Researcher: A lone tryptophan sits at the end of the last helix of our target, a thioredoxin domain-containing protein from Pseudomonadota. The binder is a nanobody.

The target sequence: MLEPTDLEQFNQHLQSDGAVLVLFGGAHCGVCQVIKPKLESLISGQFPDITLLYVDCERQPGICGQSVVFSLPTVKLFLDGQLSLEKSRSFSLMELERELGRLIELWRP

The starting nanobody: QVQLQESGGGLVQAGGSLRLSCTTSGFTDSIKAVSWFRQAPGEEREFVGAISAKKGRTDYADSVKGRFTISRDNAKNTFYLQMNSLKTEDTAVYYCAAMRYYLSLRVENYDYWGQGTQVTVSS

Structure prediction before any mutation:
Amino acid sequence: MLEPTDLEQFNQHLQSDGAVLVLFGGAHCGVCQVIKPKLESLISGQFPDITLLYVDCERQPGICGQSVVFSLPTVKLFLDGQLSLEKSRSFSLMELERELGRLIELWRP
Amino acid sequence: QVQLQESGGGLVQAGGSLRLSCTTSGFTDSIKAVSWFRQAPGEEREFVGAISAKKGRTDYADSVKGRFTISRDNAKNTFYLQMNSLKTEDTAVYYCAAMRYYLSLRVENYDYWGQGTQVTVSS
Repeated sequence: MLEPTDLEQFNQHLQSDGAVLVLFGGAHCGVCQVIKPKLESLISGQFPDITLLYVDCERQPGICGQSVVFSLPTVKLFLDGQLSLEKSRSFSLMELERELGRLIELWRP
Repeated sequence: QVQLQESGGGLVQAGGSLRLSCTTSGFTDSIKAVSWFRQAPGEEREFVGAISAKKGRTDYADSVKGRFTISRDNAKNTFYLQMNSLKTEDTAVYYCAAMRYYLSLRVENYDYWGQGTQVTVSS
């Protein structure tokens, strides 16, 4: 899972043509630490065309501020630079997997 | 403003086939995907399938996969739902809908809807 070093690098990932999924979390978010490895496994196994980013909002408050992240965990999917899916706080990975599958299938080249 | 109009509904015997059309007009370059939904009396609208407007990629509900095919004709600004091996449980009002952004394929995320066309499958 990639971790952007600053806001400029984060924005470069979002501006690329492609699918980018961002997990917003933090070291003091216990749920985030449980979800992080599970999300990494899901994406690497079933969605290899998604670039998966992790943003620690304690380390990168500017990124989370720009992204308007008010709660953790939050996931945001960007397709060709546009926000296409957002889930926050209480969401299931099974529901996320289903929604990603349908969107990515329609989006793919 | 985008407008959609369904056509091609009617009565058909079980095991038969029917092709529905969804003609689009207005500012159609803004459309990212077109989807078909259906609604039986007293039930909620059910997703049937979707097609990306420019790339032609498709996805289907499990209940229709292998029997229904969505296609498009860009020259006519028309999307089709080919329904084969029809069953009585396919009886419903069929709607086409369009979304301007790739969003989750839920009813509330579609910006534009047709008025519907009735499909009745008799045994």

How should I read comparisons between its variants?

Modeller: Every structure and binding effect here is computed rather than measured. Each design is made from, and compared with, the best one so far, which we call the template. Numbering runs sequentially along each chain, without an antibody scheme.

Researcher: What does S52V do in the binder's CDR2?

Modeller: S52V is predicted to weaken binding. It replaces a small hydroxyl-bearing side chain with a branched, nonpolar one. Neither this design nor the starting nanobody can be placed reliably on the target, so no particular contact explains the loss.

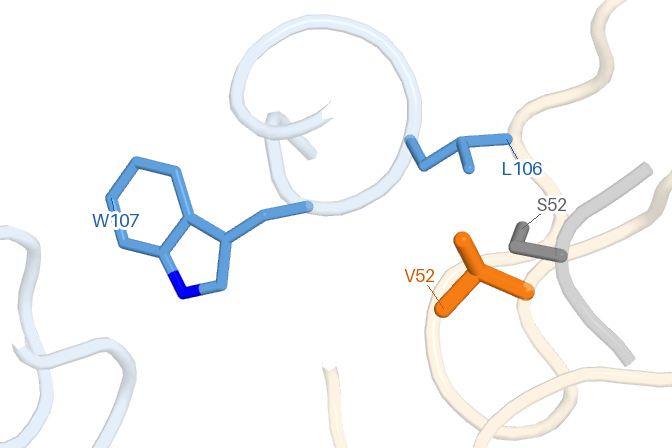
Binder substitution S52V, with the old side chain in gray, the new one in orange, and target L106 and W107 in blue. Each close-up shows one of several predicted models, with close polar atoms joined by dashes; the discussion ignores those that don't recur across predictions.

Researcher: And K55F, in the same loop?

Modeller: Predicted binding stays about the same. Trading a flexible, positive lysine for an aromatic ring is a substantial chemical change, yet it brings no clear benefit and leaves the binding mode uncertain. The template keeps its lysine.

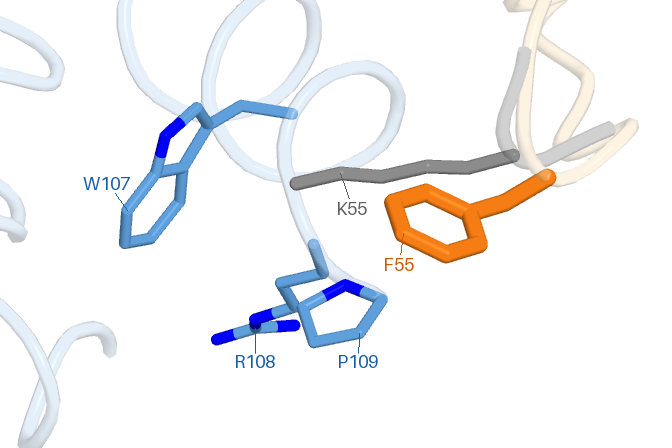
Binder substitution K55F with target W107, R108 and P109.

Researcher: What about S104N, in the binder's CDR3?

Modeller: This substitution is predicted to weaken binding. Both residues can form hydrogen bonds, but asparagine is larger and holds its polar groups farther out. Without a dependable pose, I can't tell whether size or geometry matters.

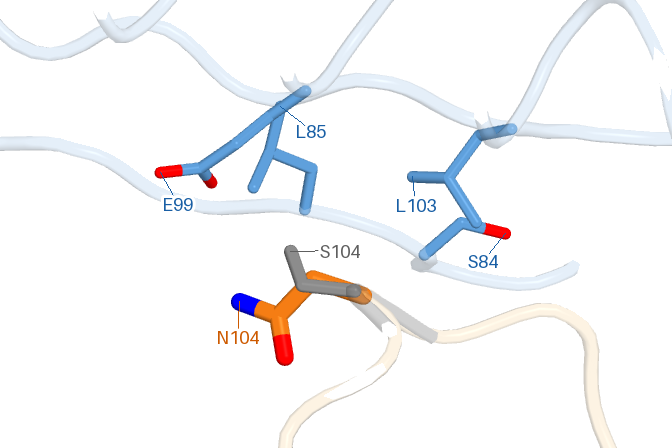
Binder substitution S104N with target S84, L85, E99 and L103.

Researcher: How does K55R fare?

Modeller: It leaves predicted binding essentially unchanged. Arginine keeps the positive charge and spreads it over a broader group, but the nanobody still has no settled position on the target. The substitution is not adopted.

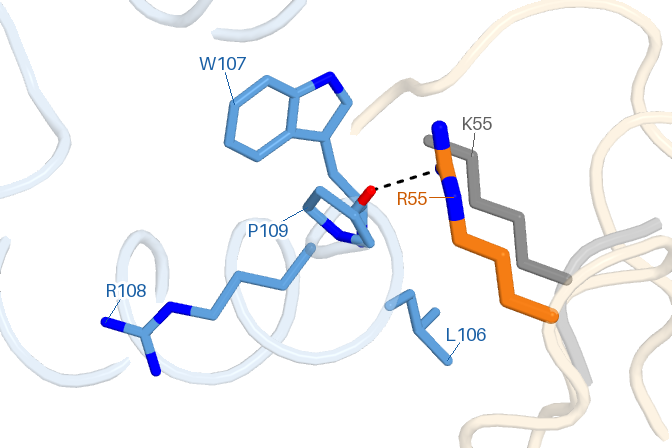
Binder substitution K55R with target L106, W107, R108 and P109.

Researcher: Suppose both loops change, with R57N+L105W.

Modeller: The pair is predicted to weaken binding. The binder's CDR2 loses a positive charge, while a CDR3 leucine becomes a much bulkier tryptophan. The pose is unresolved, and either substitution could be responsible.

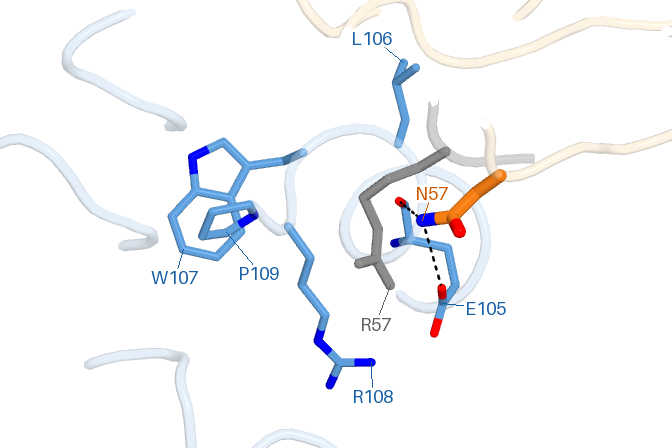
Binder substitution R57N with target residues E105 through P109.

Researcher: And R57S+L103D?

Modeller: Weaker binding is predicted here too. Removing an arginine from CDR2 and putting aspartate in place of a CDR3 leucine makes the binder more negative and removes nonpolar surface. There are no trustworthy contacts to tell those effects apart.

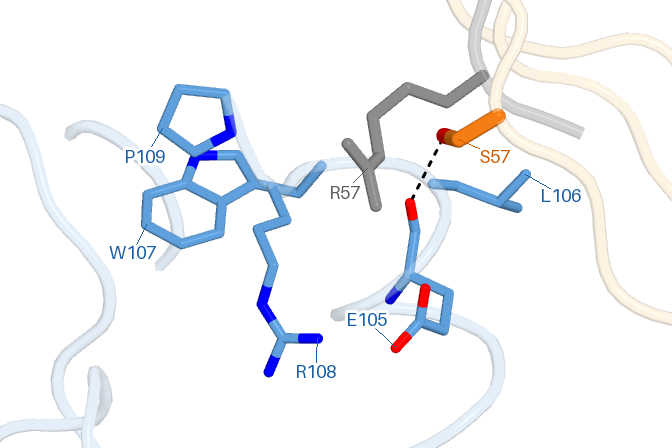
Binder substitution R57S with target residues E105 through P109.

Researcher: What happens with L105V?

Modeller: L105V is predicted to weaken binding. Valine is still hydrophobic, but it is shorter and branches closer to the backbone. Leucine's shape may therefore matter at this binder position, although the uncertain pose can't show why.

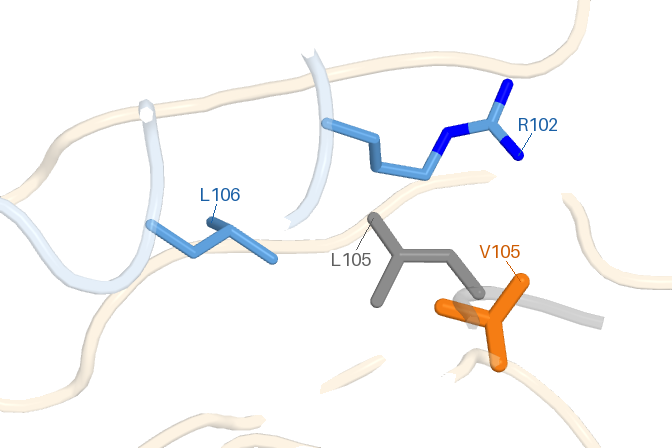
Binder substitution L105V with target R102 and L106.

Researcher: What does T58I+Y102S give?

Modeller: Together they are predicted to weaken binding. The binder exchanges a polar threonine for isoleucine in CDR2 and loses an aromatic ring in CDR3. With its placement in doubt, this design alone can't divide the cost between them.

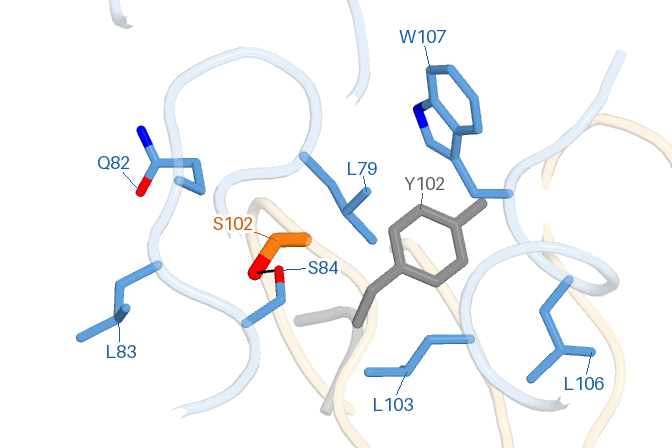
Binder substitution Y102S with target residues including L79, S84, L106 and W107.

Researcher: How about S52L+S104T?

Modeller: The prediction is for weaker binding. Two binder serines grow, one into a hydrophobic leucine and the other into a threonine that retains the hydroxyl. Crowding is conceivable, but no reliable structure supports that explanation.

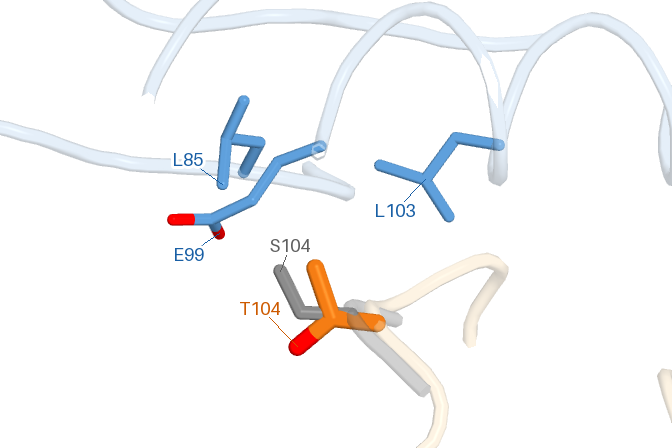
Binder substitution S104T with target L85, E99 and L103.

Researcher: And Y102G+S104N, both in CDR3?

Modeller: That combination is predicted to weaken binding. Glycine removes the binder's tyrosine side chain and allows more backbone freedom, while S104N is already unfavorable alone. The pose remains uncertain, as does glycine's share of the loss.

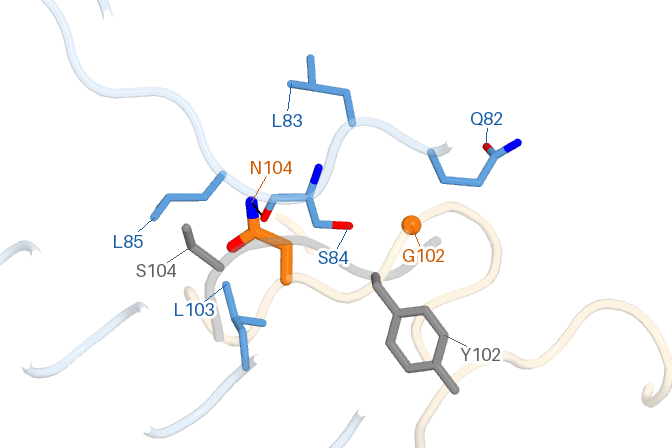
Binder substitutions Y102G+S104N, with the old binder laid onto the new pose, and target Q82, L83, S84, L85 and L103.

Researcher: What if the pair is S52G+S104N?

Modeller: Binding is again predicted to weaken. Removing the side chain at binder position 52 does not make up for the asparagine, and there is no credible pose to explain more.

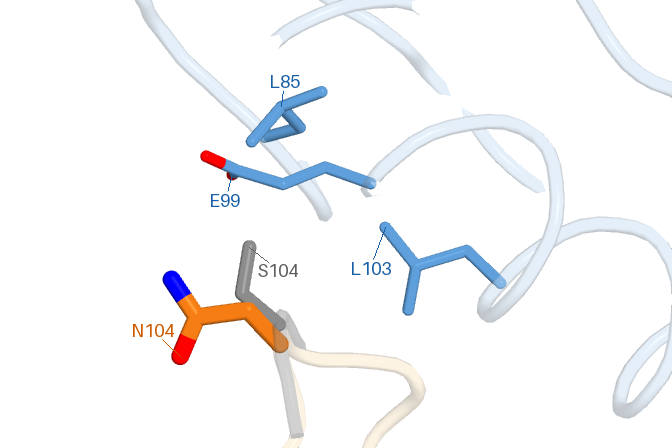
Binder substitution S104N with target L85, E99 and L103.

Researcher: What does Y102S do by itself?

Modeller: On its own it is predicted to weaken binding. Serine retains a hydroxyl but lacks the ring, which suggests that binder position 102 benefits from nonpolar bulk. That inference rests on chemistry, since the contacts are unresolved.

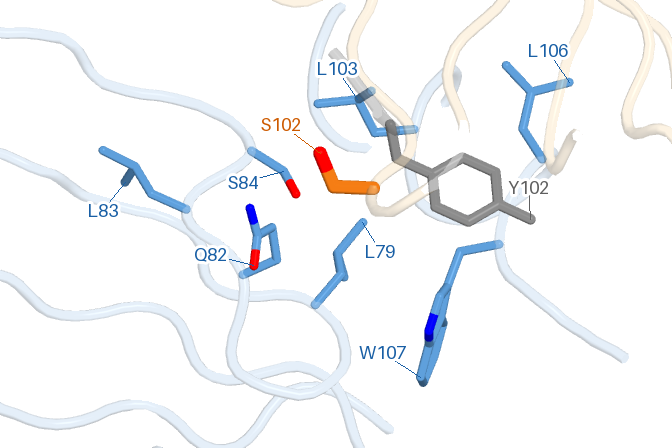
Binder substitution Y102S with target L79, Q82, L83, S84, L103, L106 and W107.

Researcher: And the neighboring substitutions R57S+T58D?

Modeller: They are predicted to weaken binding. The binder's CDR2 loses a positive charge and gains a negative one next door, but neither change can be tied to a target partner. The starting nanobody remains the template.

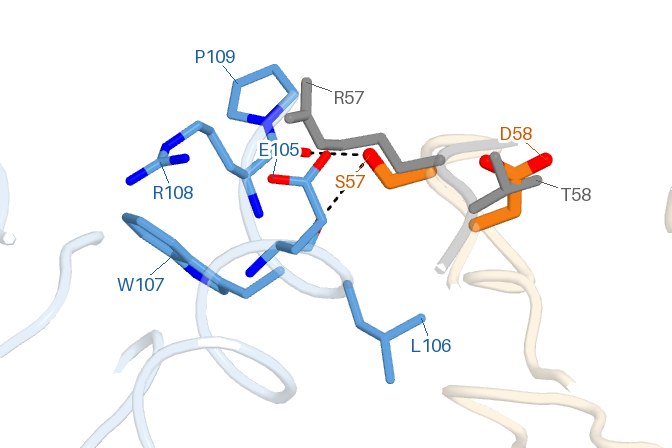
Binder substitutions R57S+T58D with target residues E105 through P109.

Researcher: What about R57W?

Modeller: R57W is predicted to strengthen binding greatly, and this design becomes the template. Where the arginine version has no reliable pose, binder W57 now lies against target R102, E105 and L106 on the last helix. Its broad ring can cover both the leucine and the carbon-rich stems of the two charged residues, which plausibly anchors the loop. Removing a positive charge near target R102 might help too, though the designs with asparagine or serine here, each carrying a second substitution, show no gain.

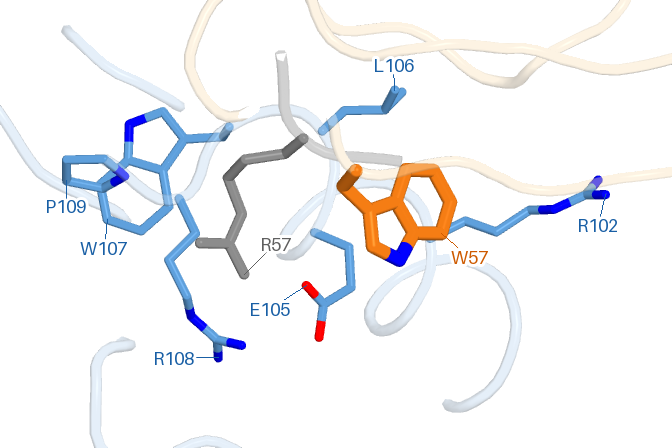
Binder substitution R57W with target R102 and residues E105 through P109.

Researcher: On that template, what does Y102F do?

Modeller: It is predicted to weaken binding, so the tyrosine stays. Either ring at binder position 102 rests against target L79, L106 and W107, and the backbone hydrogen bond to target S84 persists. Only the hydroxyl is removed, and these unchanged contacts don't explain the loss.

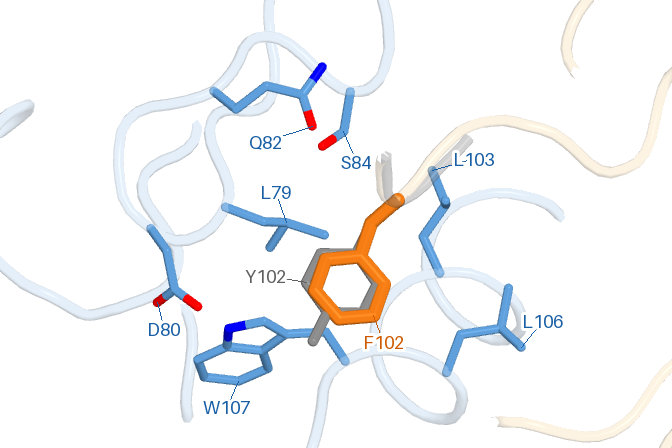
Binder substitution Y102F with target L79, D80, Q82, S84, L103, L106 and W107.

Researcher: How does K55R+L103R compare?

Modeller: The pair is predicted to strengthen binding, and both substitutions enter the template. Binder K55 touches target P109 and hydrogen-bonds to its backbone. R55 instead hydrogen-bonds to the backbone of target E105 and R108, forms a salt bridge with E105, and lies against R108 and P109, although that brings it near the positive charge of R108.

In CDR3, binder L103 sits against target S84, whereas its arginine replacement only grazes target S84, L103 and L106. Binder S104 also gains a hydrogen bond to target E99.

The new polar contacts at the helix end are a plausible source of the gain. However, K55R alone makes little difference in the starting nanobody, and neither substitution is isolated alongside W57, so the credit belongs to the pair.

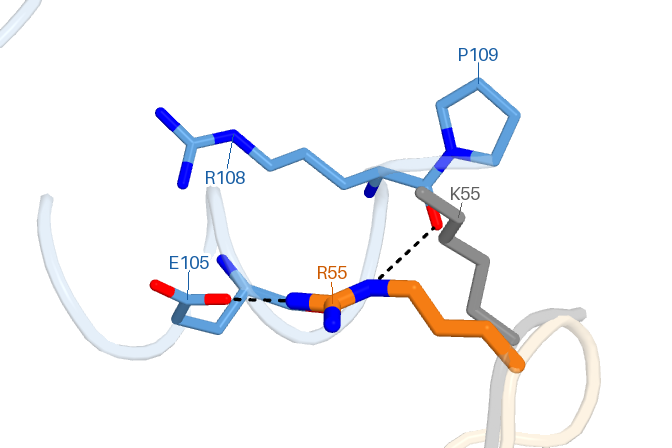
Binder substitution K55R with target E105, R108 and P109.

Researcher: What is the effect of Y102I?

Modeller: Y102I is predicted to strengthen binding and is carried forward. Binder I102 keeps the tyrosine's contacts with target L79, L106 and W107, along with the backbone hydrogen bond to target S84, and it also reaches target L103. A branched aliphatic side chain may fit this leucine-rich patch between strand and helix better than a flat ring.

The surroundings shift as well. Binder framework residue F47 meets target R102, and binder S104 trades its hydrogen bond to target E99 for a backbone-to-backbone one with target S84. Binder R55 loses both its hydrogen bond to target R108 and its close approach to that residue's charge.

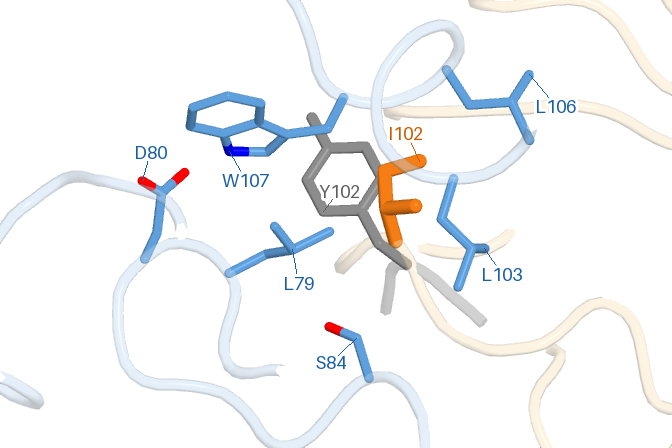
Binder substitution Y102I with target L79, D80, S84, L103, L106 and W107.

Researcher: And I102F from there?

Modeller: Phenylalanine is predicted to weaken binding, so the template keeps isoleucine. The new residue retains the contacts with target L79, S84, L106 and W107 but misses target L103. Binder F47 leaves target R102, and binder S104 gives up its backbone pairing with target S84 to bond with target E99 again. Binder R55 regains its hydrogen bond to target R108, while binder R106 comes near target K87, another positive charge. This near reversal supports the idea that shape at binder position 102 influences how the whole interface seats.

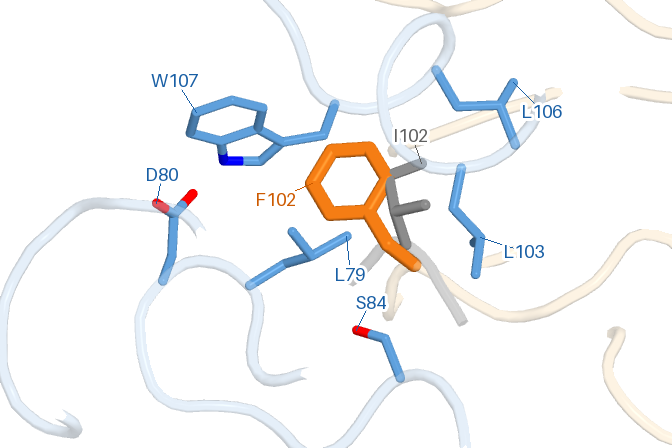
Binder substitution I102F with target L79, D80, S84, L103, L106 and W107.

Researcher: What does S52H+L105W do?

Modeller: It is predicted to weaken binding sharply, and the template stands. Beforehand, binder S52 touches target L106, and binder L105 nestles against target R102 and L106. With both enlarged, the nanobody no longer has a dependable pose. The rings may crowd the helix, which fits the earlier losses in designs with larger residues at these positions, but neither substitution can be blamed alone.

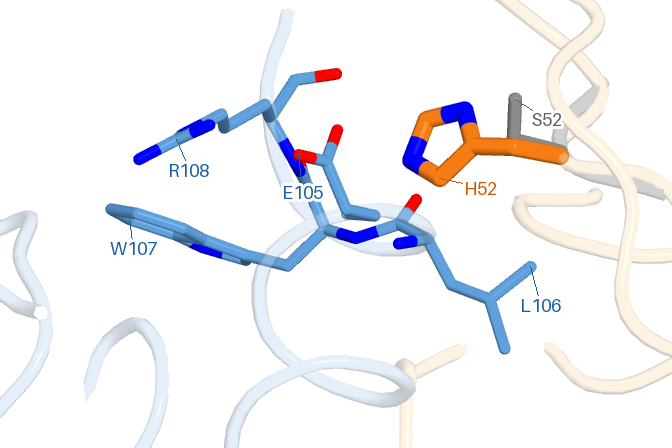
Binder substitution S52H, with the variant laid onto the earlier design's pose, and target E105, L106, W107 and R108.

Researcher: Which design comes out best overall?

Modeller: The one carrying K55R+R57W+Y102I+L103R, which is predicted to bind far more strongly than the start and has a confidently modelled interface.

Its sequence: QVQLQESGGGLVQAGGSLRLSCTTSGFTDSIKAVSWFRQAPGEEREFVGAISAKRGWTDYADSVKGRFTISRDNAKNTFYLQMNSLKTEDTAVYYCAAMRYIRSLRVENYDYWGQGTQVTVSS

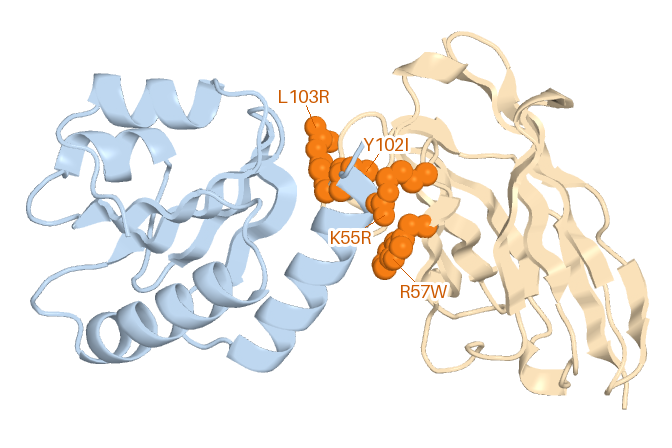
The whole final complex, with the target in pale blue, the binder in pale orange, and side chains that differ from the start as orange spheres.

Researcher: So what does this target want from a binder?

Modeller: The predictions favor nonpolar cover for the target's last helix and the neighboring strands. That means tryptophan at binder position 57, over target R102, E105 and L106, and isoleucine at binder position 102, among target L79, L103, L106 and W107. A small serine at binder position 52 and a leucine at 105 complete the packing around target L106.

Polar contacts border that core in the favored design. Binder R55 and D59 form salt bridges with target E105 and R102 respectively, and binder S104 pairs with the backbone of target S84. Binder F47, Y101 and R103 add packing against target R102, Q82 and S84 respectively, though no design isolates their contributions or that of D59.

The predictions argue against serine or phenylalanine at binder position 102, valine at 52 or 105, asparagine at 104, and enlarging 52 and 105 together. They favor a large ring at 57, with closely fitting shapes elsewhere around the helix.